User: The target is a DUF1450 domain-containing protein from Alicyclobacillus.

Target sequence: MNVDLEWCVKNAPTGVREAIERVRAERPGVTVRKYACVEQCGLCARGPFALVGGAVVAAERPECLAQRLLAAIDEATGGIGHSRLPST

Starting nanobody, numbered sequentially: EVQLVESGGRLVRTGGSLRLSCAASGFTSSDIAIGWFRQAPGKEREVVAAIFWNIGIPWHADFVKGRFTISRDNAKNTVYLQMNSLKPEDTAVYYCAAEGAYIRKNPRDYQYWGQGTQVTVSS

Predicted complex (target, then binder):
């Protein structure tokens, strides 16, 4: 299952691009889309952020954002145990 | 247990202003997103605005751009929705809702809801 990872070009000064590249490396199956910043990207000046399956994920620093994006991707792709058994 | 209590809803005239409050308690992590939704009679709940509690970054739906502003007060554990330039179509029950660390637009993704506060905008 693919999930979309979306980010805004105007958010680049926050360092979001580094987070996107880490996610791309760790989750190569994710589809990455880049927006020109539109009005619904009103977060562009406040800190690094991206969208995973339409959910807005943000953090104060890019390294924290990368961790949160990876977790959000795993949730969105059913990684929270769809084939995992508790303690088997 | 997360608990959300809305207040501040009342009758106001078209063009008026109103501030809603959402008192939030019981969360074990400050890494949460709190949002405002509204539901007009006979309509589905729709997201209005949301905020990341920790970092204070707000998000607003396009239909309220420039009219509504979400904010938070960490000392009071309260999220506010400042509503300006109110129109009759803003008449609805306004709900505060919480989810994990992400802002989600679909009300089905939220597990924690307040009781709602009625906003009525008269002609």
């Amino acid at each position: 299952m693919n999930v979309d990872l979306e980010w805004c070009v105007k958010n680049a000064p926050t360092g979001v691009r580094e987070a996107i590249e880490r996610v791309r490396a760790e989750r190569p199956g994710v589809t990455v889309r880049k927006y020109a910043c539109v009005e619904q990207c009103g977060l562009c000046a406040r800190g690094p952020f991206a969208l995973v399956g339409g959910a807005v994920v943000a953090a104060e620093r890019p390294e924290c954002l990368a961790q949160r994006l990876l977790a959000a991707i795993d949730e969105a792709t059913g990684g929270i145990g769809h084939s995992r058994l508790p303690s088997t | 247990e997360v608990q959300l209590v809305e207040s501040g809803g009342r009758l106001v005239r078209t063009g008026g202003s109103l501030r809603l409050s959402c008192a939030a308690s019981g969360f074990t992590s400050s890494d949460i997103a709190i949002g405002w939704f509204r539901q007009a009679p006979g309509k589905e709940r729709e997201v209005v605005a949301a905020i990341f509690w920790n970092i204070g970054i707000p998000w607003h739906a396009d239909f309220v751009k420039g009219r509504f502003t979400i904010s938070r007060d960490n000392a009071k554990n309260t999220v506010y929705l400042q509503m300006n330039s109110l129109k009759p179509e803003d008449t609805a029950v306004y709900y505060c809702a919480a989810e994990g660390a992400y802002i989600r637009k679909n009300p089905r993704d939220y597990q924690y809801w307040g009781q709602g506060t009625q906003v009525t905008v008269s002609s």

Expert: Every structure and outcome here is a computed prediction, with no laboratory measurement behind it.

User: The first candidate changes the binder's aspartate 31 to tyrosine, phenylalanine 52 to isoleucine and alanine 101 to glutamine. Asp31 forms a salt bridge with target Arg68, Phe52 covers target Val56, Val57 and Ala58, and Ala101 grazes Arg68. Is this expected to improve, impair or maintain binding?

Expert: It is expected to impair binding severely. No reliable pose emerges, and no single substitution can be blamed.

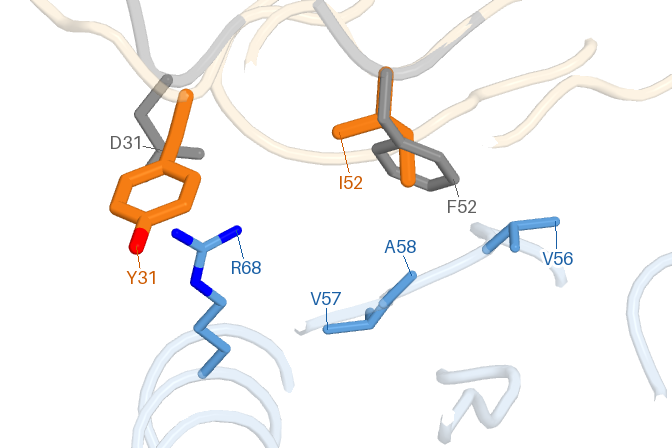
Phenylalanine 52 to isoleucine and aspartate 31 to tyrosine on the starting pose, with old side chains gray, new orange, and target Val56, Val57, Ala58 and Arg68 blue. The close-ups each come from a single predicted structure, whose polar contacts are dashed; the text counts only contacts that most of the models share.

User: Next come aspartate 31 to glutamate, isoleucine 55 to leucine and isoleucine 57 to histidine. On the target, Asp31 pairs with Arg68, Ile55 touches Ala58 through Glu60, and Ile57 meets Leu43 and Arg46. True or false: predicted affinity rises.

Expert: True, predicted affinity rises, making this the parent for further substitutions. Glu31 and Leu55 keep the same partners, while His57 keeps only Arg46. Binder Pro58 and His60 reach target Gly42 and Gln40, respectively, and binder Tyr102 loses its hydrogen bond to target Ala72's backbone. The substitutions' effects cannot be separated.

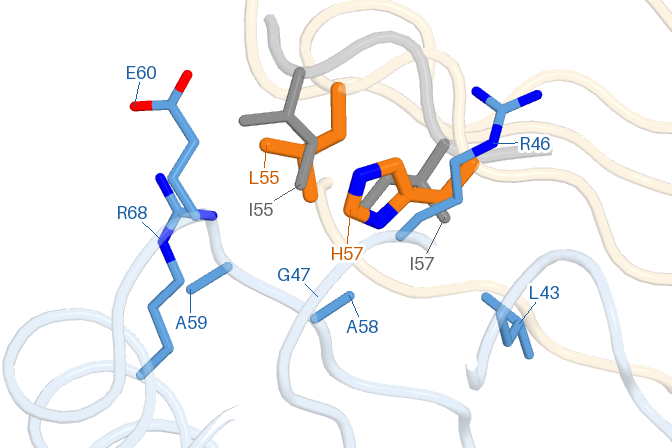
Isoleucine 55 to leucine and isoleucine 57 to histidine, near target Arg46 and Ala58.

User: Binder Gly56 hydrogen-bonds through its backbone to target Arg46, Trp59 touches target Gln40 and Leu43, and Asp109 has no lasting partner. Does binding drop after glycine 56 to tryptophan, tryptophan 59 to glutamine and aspartate 109 to serine?

Expert: Yes, predicted binding drops sharply, leaving the pose uncertain. Replacing flexible glycine or removing the ring at 59 could contribute.

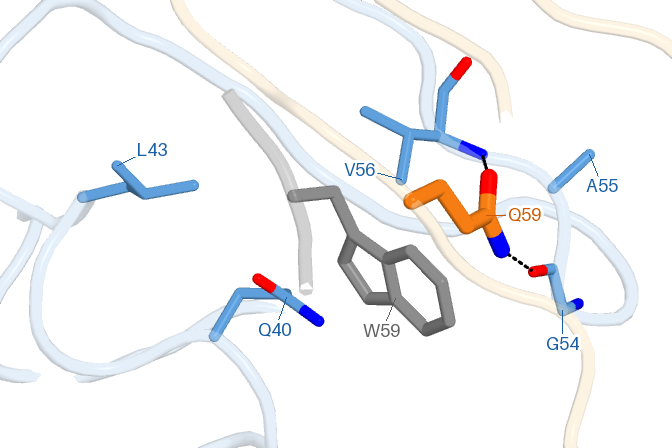
Tryptophan 59 to glutamine, near target Gln40 and Leu43.

User: Any benefit from glutamate 99 to valine? This CDR3 glutamate makes no consistent target contact.

Expert: None; it is a large predicted liability, with no dependable pose. The contacts do not explain why.

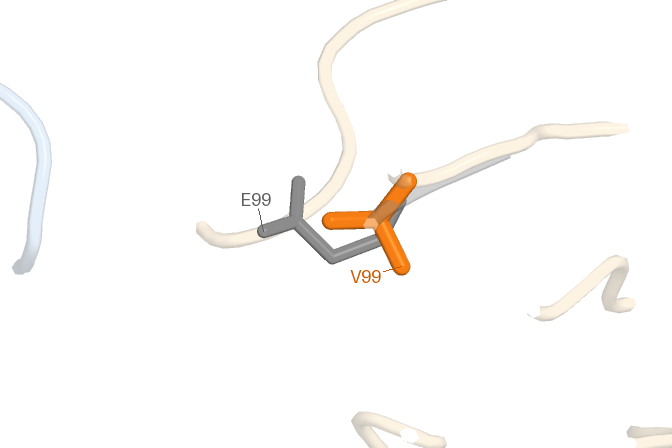
Glutamate 99 to valine on the parent's pose, with no target residue nearby.

User: Binder Tyr102 rests against target Val57 and Ala72. Estimate the effect of tyrosine 102 to arginine.

Expert: It is predicted to impair binding greatly, and the binder has no clear placement. A charged group probably suits this nonpolar patch between strand and helix poorly.

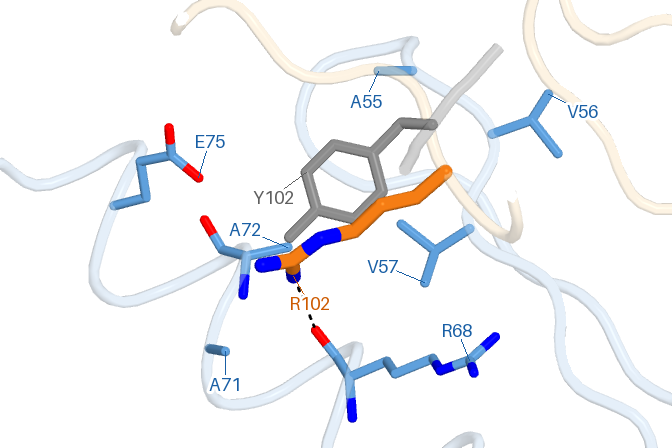
Tyrosine 102 to arginine, near target Val57 and Ala72.

User: Take leucine 55 to tyrosine, proline 58 to isoleucine and isoleucine 103 to valine. On the target, Leu55 touches Ala58 through Glu60, Pro58 meets Gly42 and Arg46, and Ile103 lies against Val56, their backbones hydrogen-bonded. True or false: modelled affinity improves.

Expert: False; modelled affinity falls steeply, without a trustworthy pose. Any of these shape changes might spoil the fit.

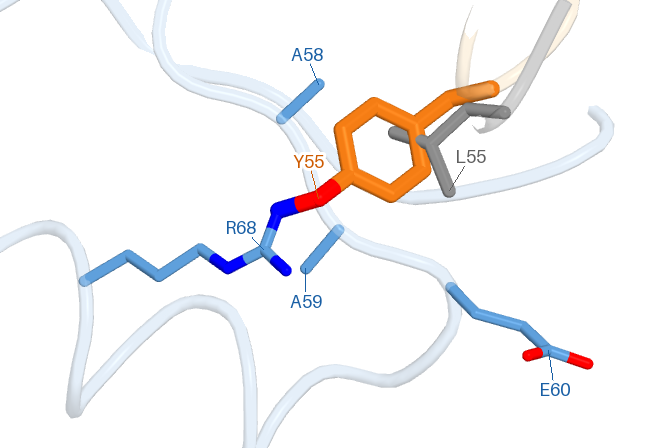
Leucine 55 to tyrosine, near target Ala58, Ala59 and Glu60.

User: Does binding weaken with glycine 56 to methionine, lysine 105 to arginine and arginine 108 to asparagine? Gly56 bonds to target Arg46, Lys105 brushes target Leu51, Gly54 and Val56, and Arg108 has no regular partner.

Expert: Yes, it is predicted to weaken greatly. The pose is unresolved, as is the substitution responsible.

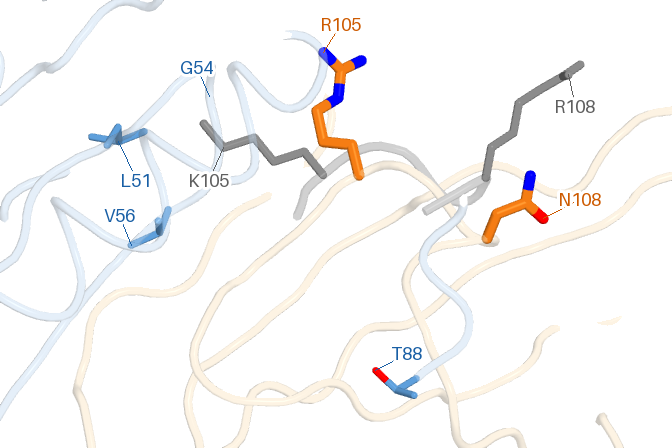
Lysine 105 to arginine and arginine 108 to asparagine, with target Leu51, Gly54, Val56 and Thr88.

User: Any gain from leucine 55 to arginine? The leucine lies along target Ala58, Ala59 and Glu60.

Expert: None; the computed loss is large, with no settled pose. Despite Glu60's negative charge, this alanine-lined surface seems to prefer a compact hydrophobic side chain.

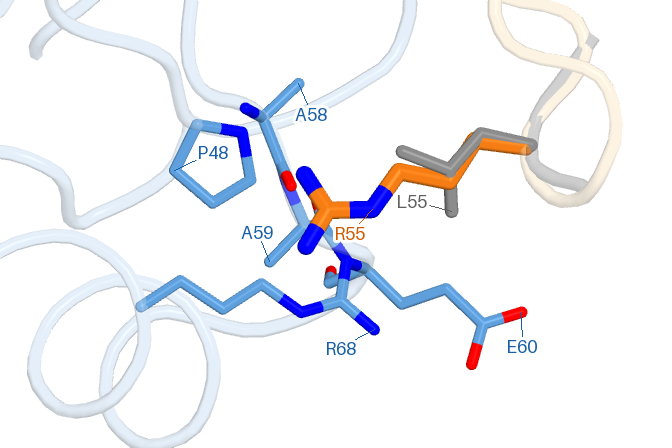
Leucine 55 to arginine on the parent's pose, near target Ala58, Ala59 and Glu60.

User: Binder His57 leans on target Arg46. Is histidine 57 to phenylalanine expected to improve, impair or maintain binding?

Expert: It is predicted to improve binding, and this becomes the parent. Phe57 keeps Arg46 and adds target Gly47 and Ala58, although binder Trp59 leaves target Leu43. The larger, less polar ring probably covers this surface better.

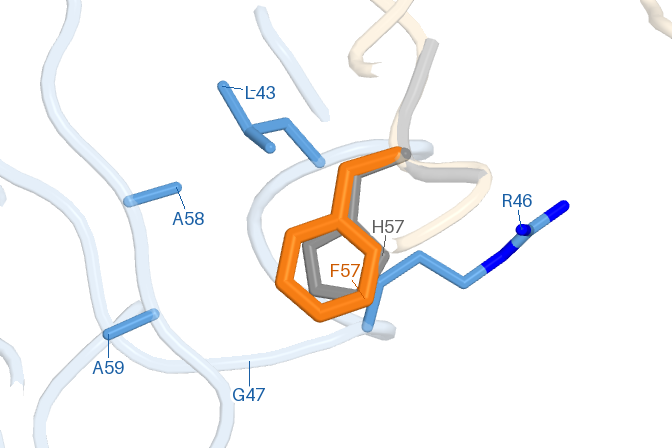
Histidine 57 to phenylalanine, near target Arg46, Gly47 and Ala58.

User: Consider proline 58 to valine, tryptophan 59 to asparagine and lysine 105 to phenylalanine. On the target, Pro58 now touches Arg46, Trp59 meets Val56, and Lys105 skims Leu51, Gly54 and Val56. True or false: expected affinity increases.

Expert: False; expected affinity is much lower, and no convincing pose appears. Losing proline's rigidity or tryptophan's broad surface may contribute.

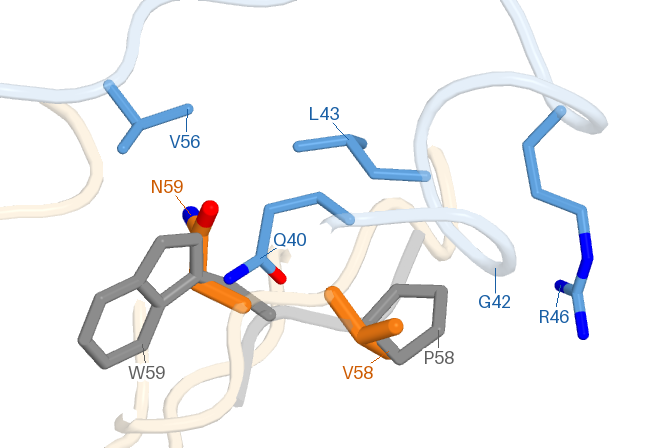
Tryptophan 59 to asparagine and proline 58 to valine on the parent's pose, near target Arg46 and Val56.

User: Does binding fall after glutamate 31 to aspartate, phenylalanine 52 to leucine and leucine 55 to isoleucine? Their respective target partners are Arg68, Val56 through Ala58, and Ala58 through Glu60.

Expert: No, predicted binding stays about level, so the parent stands. Asp31 and Ile55 retain those partners, but Leu52 keeps only Ala58. The pose shifts, bringing binder Phe27, Ile32 and Tyr112 against target Leu85, which may offset the lost strand contacts.

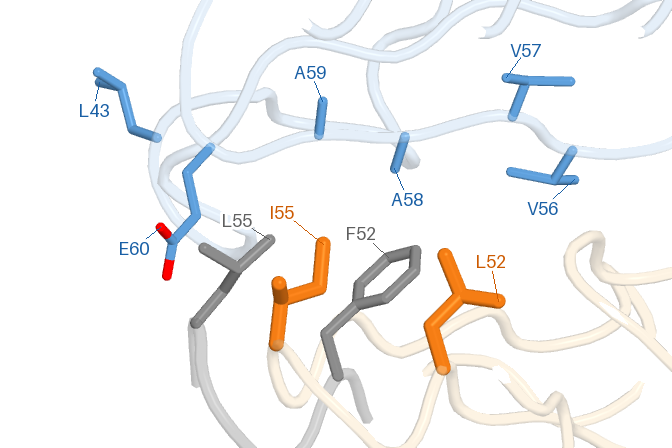
Leucine 55 to isoleucine and phenylalanine 52 to leucine, beside target Val56 through Glu60.

User: Any benefit from phenylalanine 57 to arginine, proline 58 to leucine and arginine 104 to lysine? On the target, Phe57 covers Arg46, Gly47 and Ala58, Pro58 touches Arg46, and Arg104 meets Ala55 and salt-bridges Glu75.

Expert: None; it is a major predicted setback, with no firm pose. Placing positive charge beside target Arg46 is one possible cause.

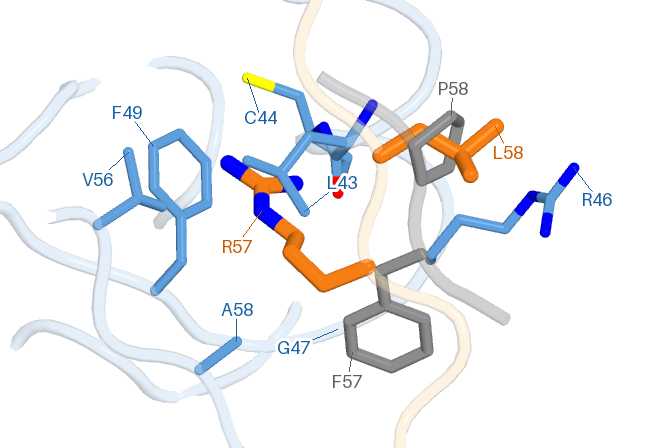
Phenylalanine 57 to arginine and proline 58 to leucine on the parent's pose, near target Arg46 and Gly47.

User: Binder Tyr102 still contacts target Val57 and Ala72. Estimate what tyrosine 102 to phenylalanine does.

Expert: It is expected to impair binding severely. Phe102 touches the same residues, so the contacts offer no explanation. The hydroxyl appears to matter, even though its hydrogen bond to Ala72 disappears in the second candidate.

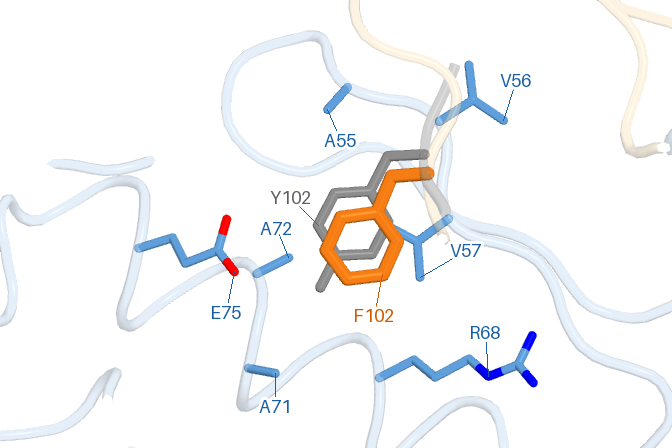
Tyrosine 102 to phenylalanine, near target Val57, Ala72 and Glu75.

User: Binder Phe52 spans target Val56 through Ala58. True or false: phenylalanine 52 to tryptophan boosts computed affinity.

Expert: False; computed affinity plunges, with no credible pose. The double ring is probably too bulky against this strand.

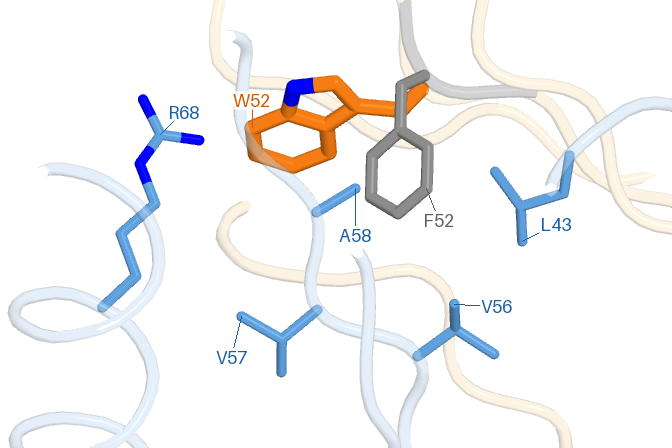
Phenylalanine 52 to tryptophan on the parent's pose, beside target Val56, Val57 and Ala58.

User: Does binding decline with glycine 56 to glutamine, tyrosine 102 to phenylalanine and isoleucine 103 to methionine? On the target, Gly56 now just grazes Arg46, Tyr102 meets Val57 and Ala72, and Ile103 pairs with Val56.

Expert: Yes, predicted binding declines steeply. Gln56 contacts Arg46 and bonds to it through the backbone, Phe102 adds target Ala71, and Met103 keeps the Val56 pairing, while binder Phe52 loses target Val57. Phe102 is damaging alone, so it may suffice to explain this.

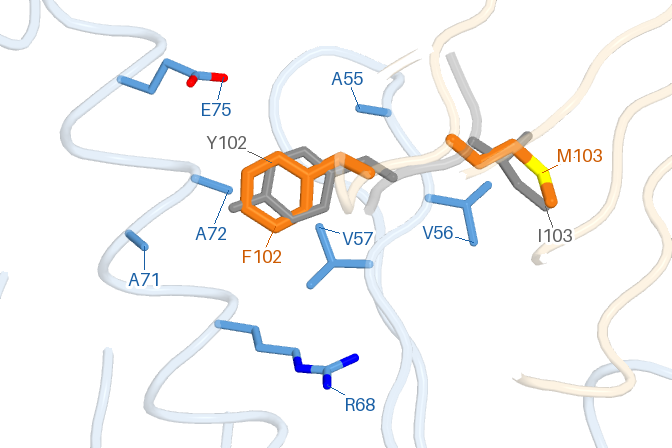
Tyrosine 102 to phenylalanine and isoleucine 103 to methionine, near target Val56, Val57 and Ala72.

User: Any gain from glutamate 31 to aspartate, phenylalanine 52 to leucine and glutamate 99 to valine? Glu31 pairs with target Arg68, Phe52 covers target Val56 through Ala58, and Glu99 lacks a stable partner.

Expert: Yes, a predicted gain, and this becomes the parent. Asp31 keeps the salt bridge, and Leu52 touches only Ala58. In a shifted pose, Val99 meets target Ser83, binder Gly100 pairs backbones with Ser83, and binder Phe27 and Ile32 reach target Leu85. Val99 alone harms an earlier parent, so its value probably depends on this shift, which appears in both candidates combining Asp31 with Leu52.

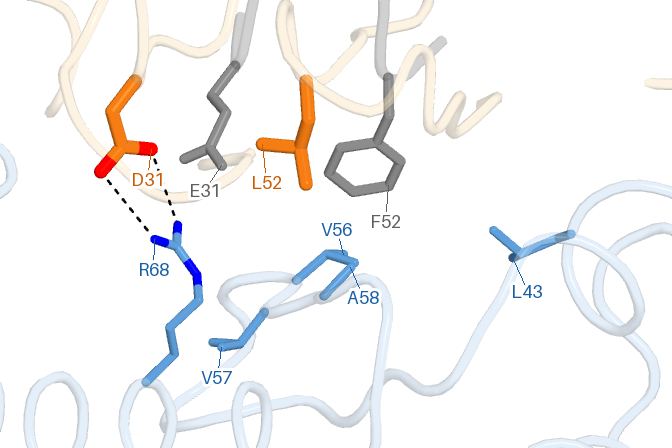
Phenylalanine 52 to leucine and glutamate 31 to aspartate, near target Ala58 and Arg68.

User: Which candidate ranks best overall, and what does this target want?

Expert: That last one, which carries Leu52, Leu55, Phe57 and Val99, with Asp31 restored. It is predicted to bind far better than the start, with moderate confidence in its interface.

Its sequence: EVQLVESGGRLVRTGGSLRLSCAASGFTSSDIAIGWFRQAPGKEREVVAAILWNLGFPWHADFVKGRFTISRDNAKNTVYLQMNSLKPEDTAVYYCAAVGAYIRKNPRDYQYWGQGTQVTVSS

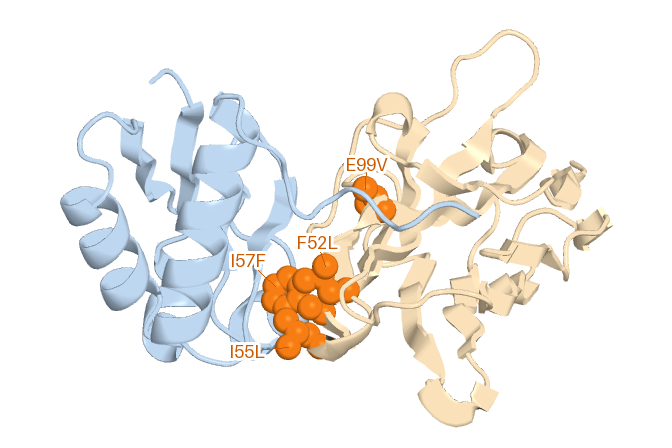
The final complex, target pale blue and binder pale orange, with side chains that differ from the start as orange spheres.

The predictions favor hydrophobic coverage of the target's Val56 to Ala58 strand and its surroundings: leucine or phenylalanine at binder position 52, leucine or isoleucine at 55, phenylalanine at 57, tyrosine at 102, and Ile103 with its backbone pairing. They retain salt bridges from an acidic residue 31 to target Arg68 and from Arg104 to target Glu75. Alongside Asp31 and Leu52, they favor Val99 against the target's Ser83 loop.

They disfavor arginine at binder positions 55 or 102, phenylalanine at 102, tryptophan at 52 and Val99 alone. Keeping binder Gly56, Pro58 and Trp59 also looks prudent, although that evidence comes only from combined substitutions.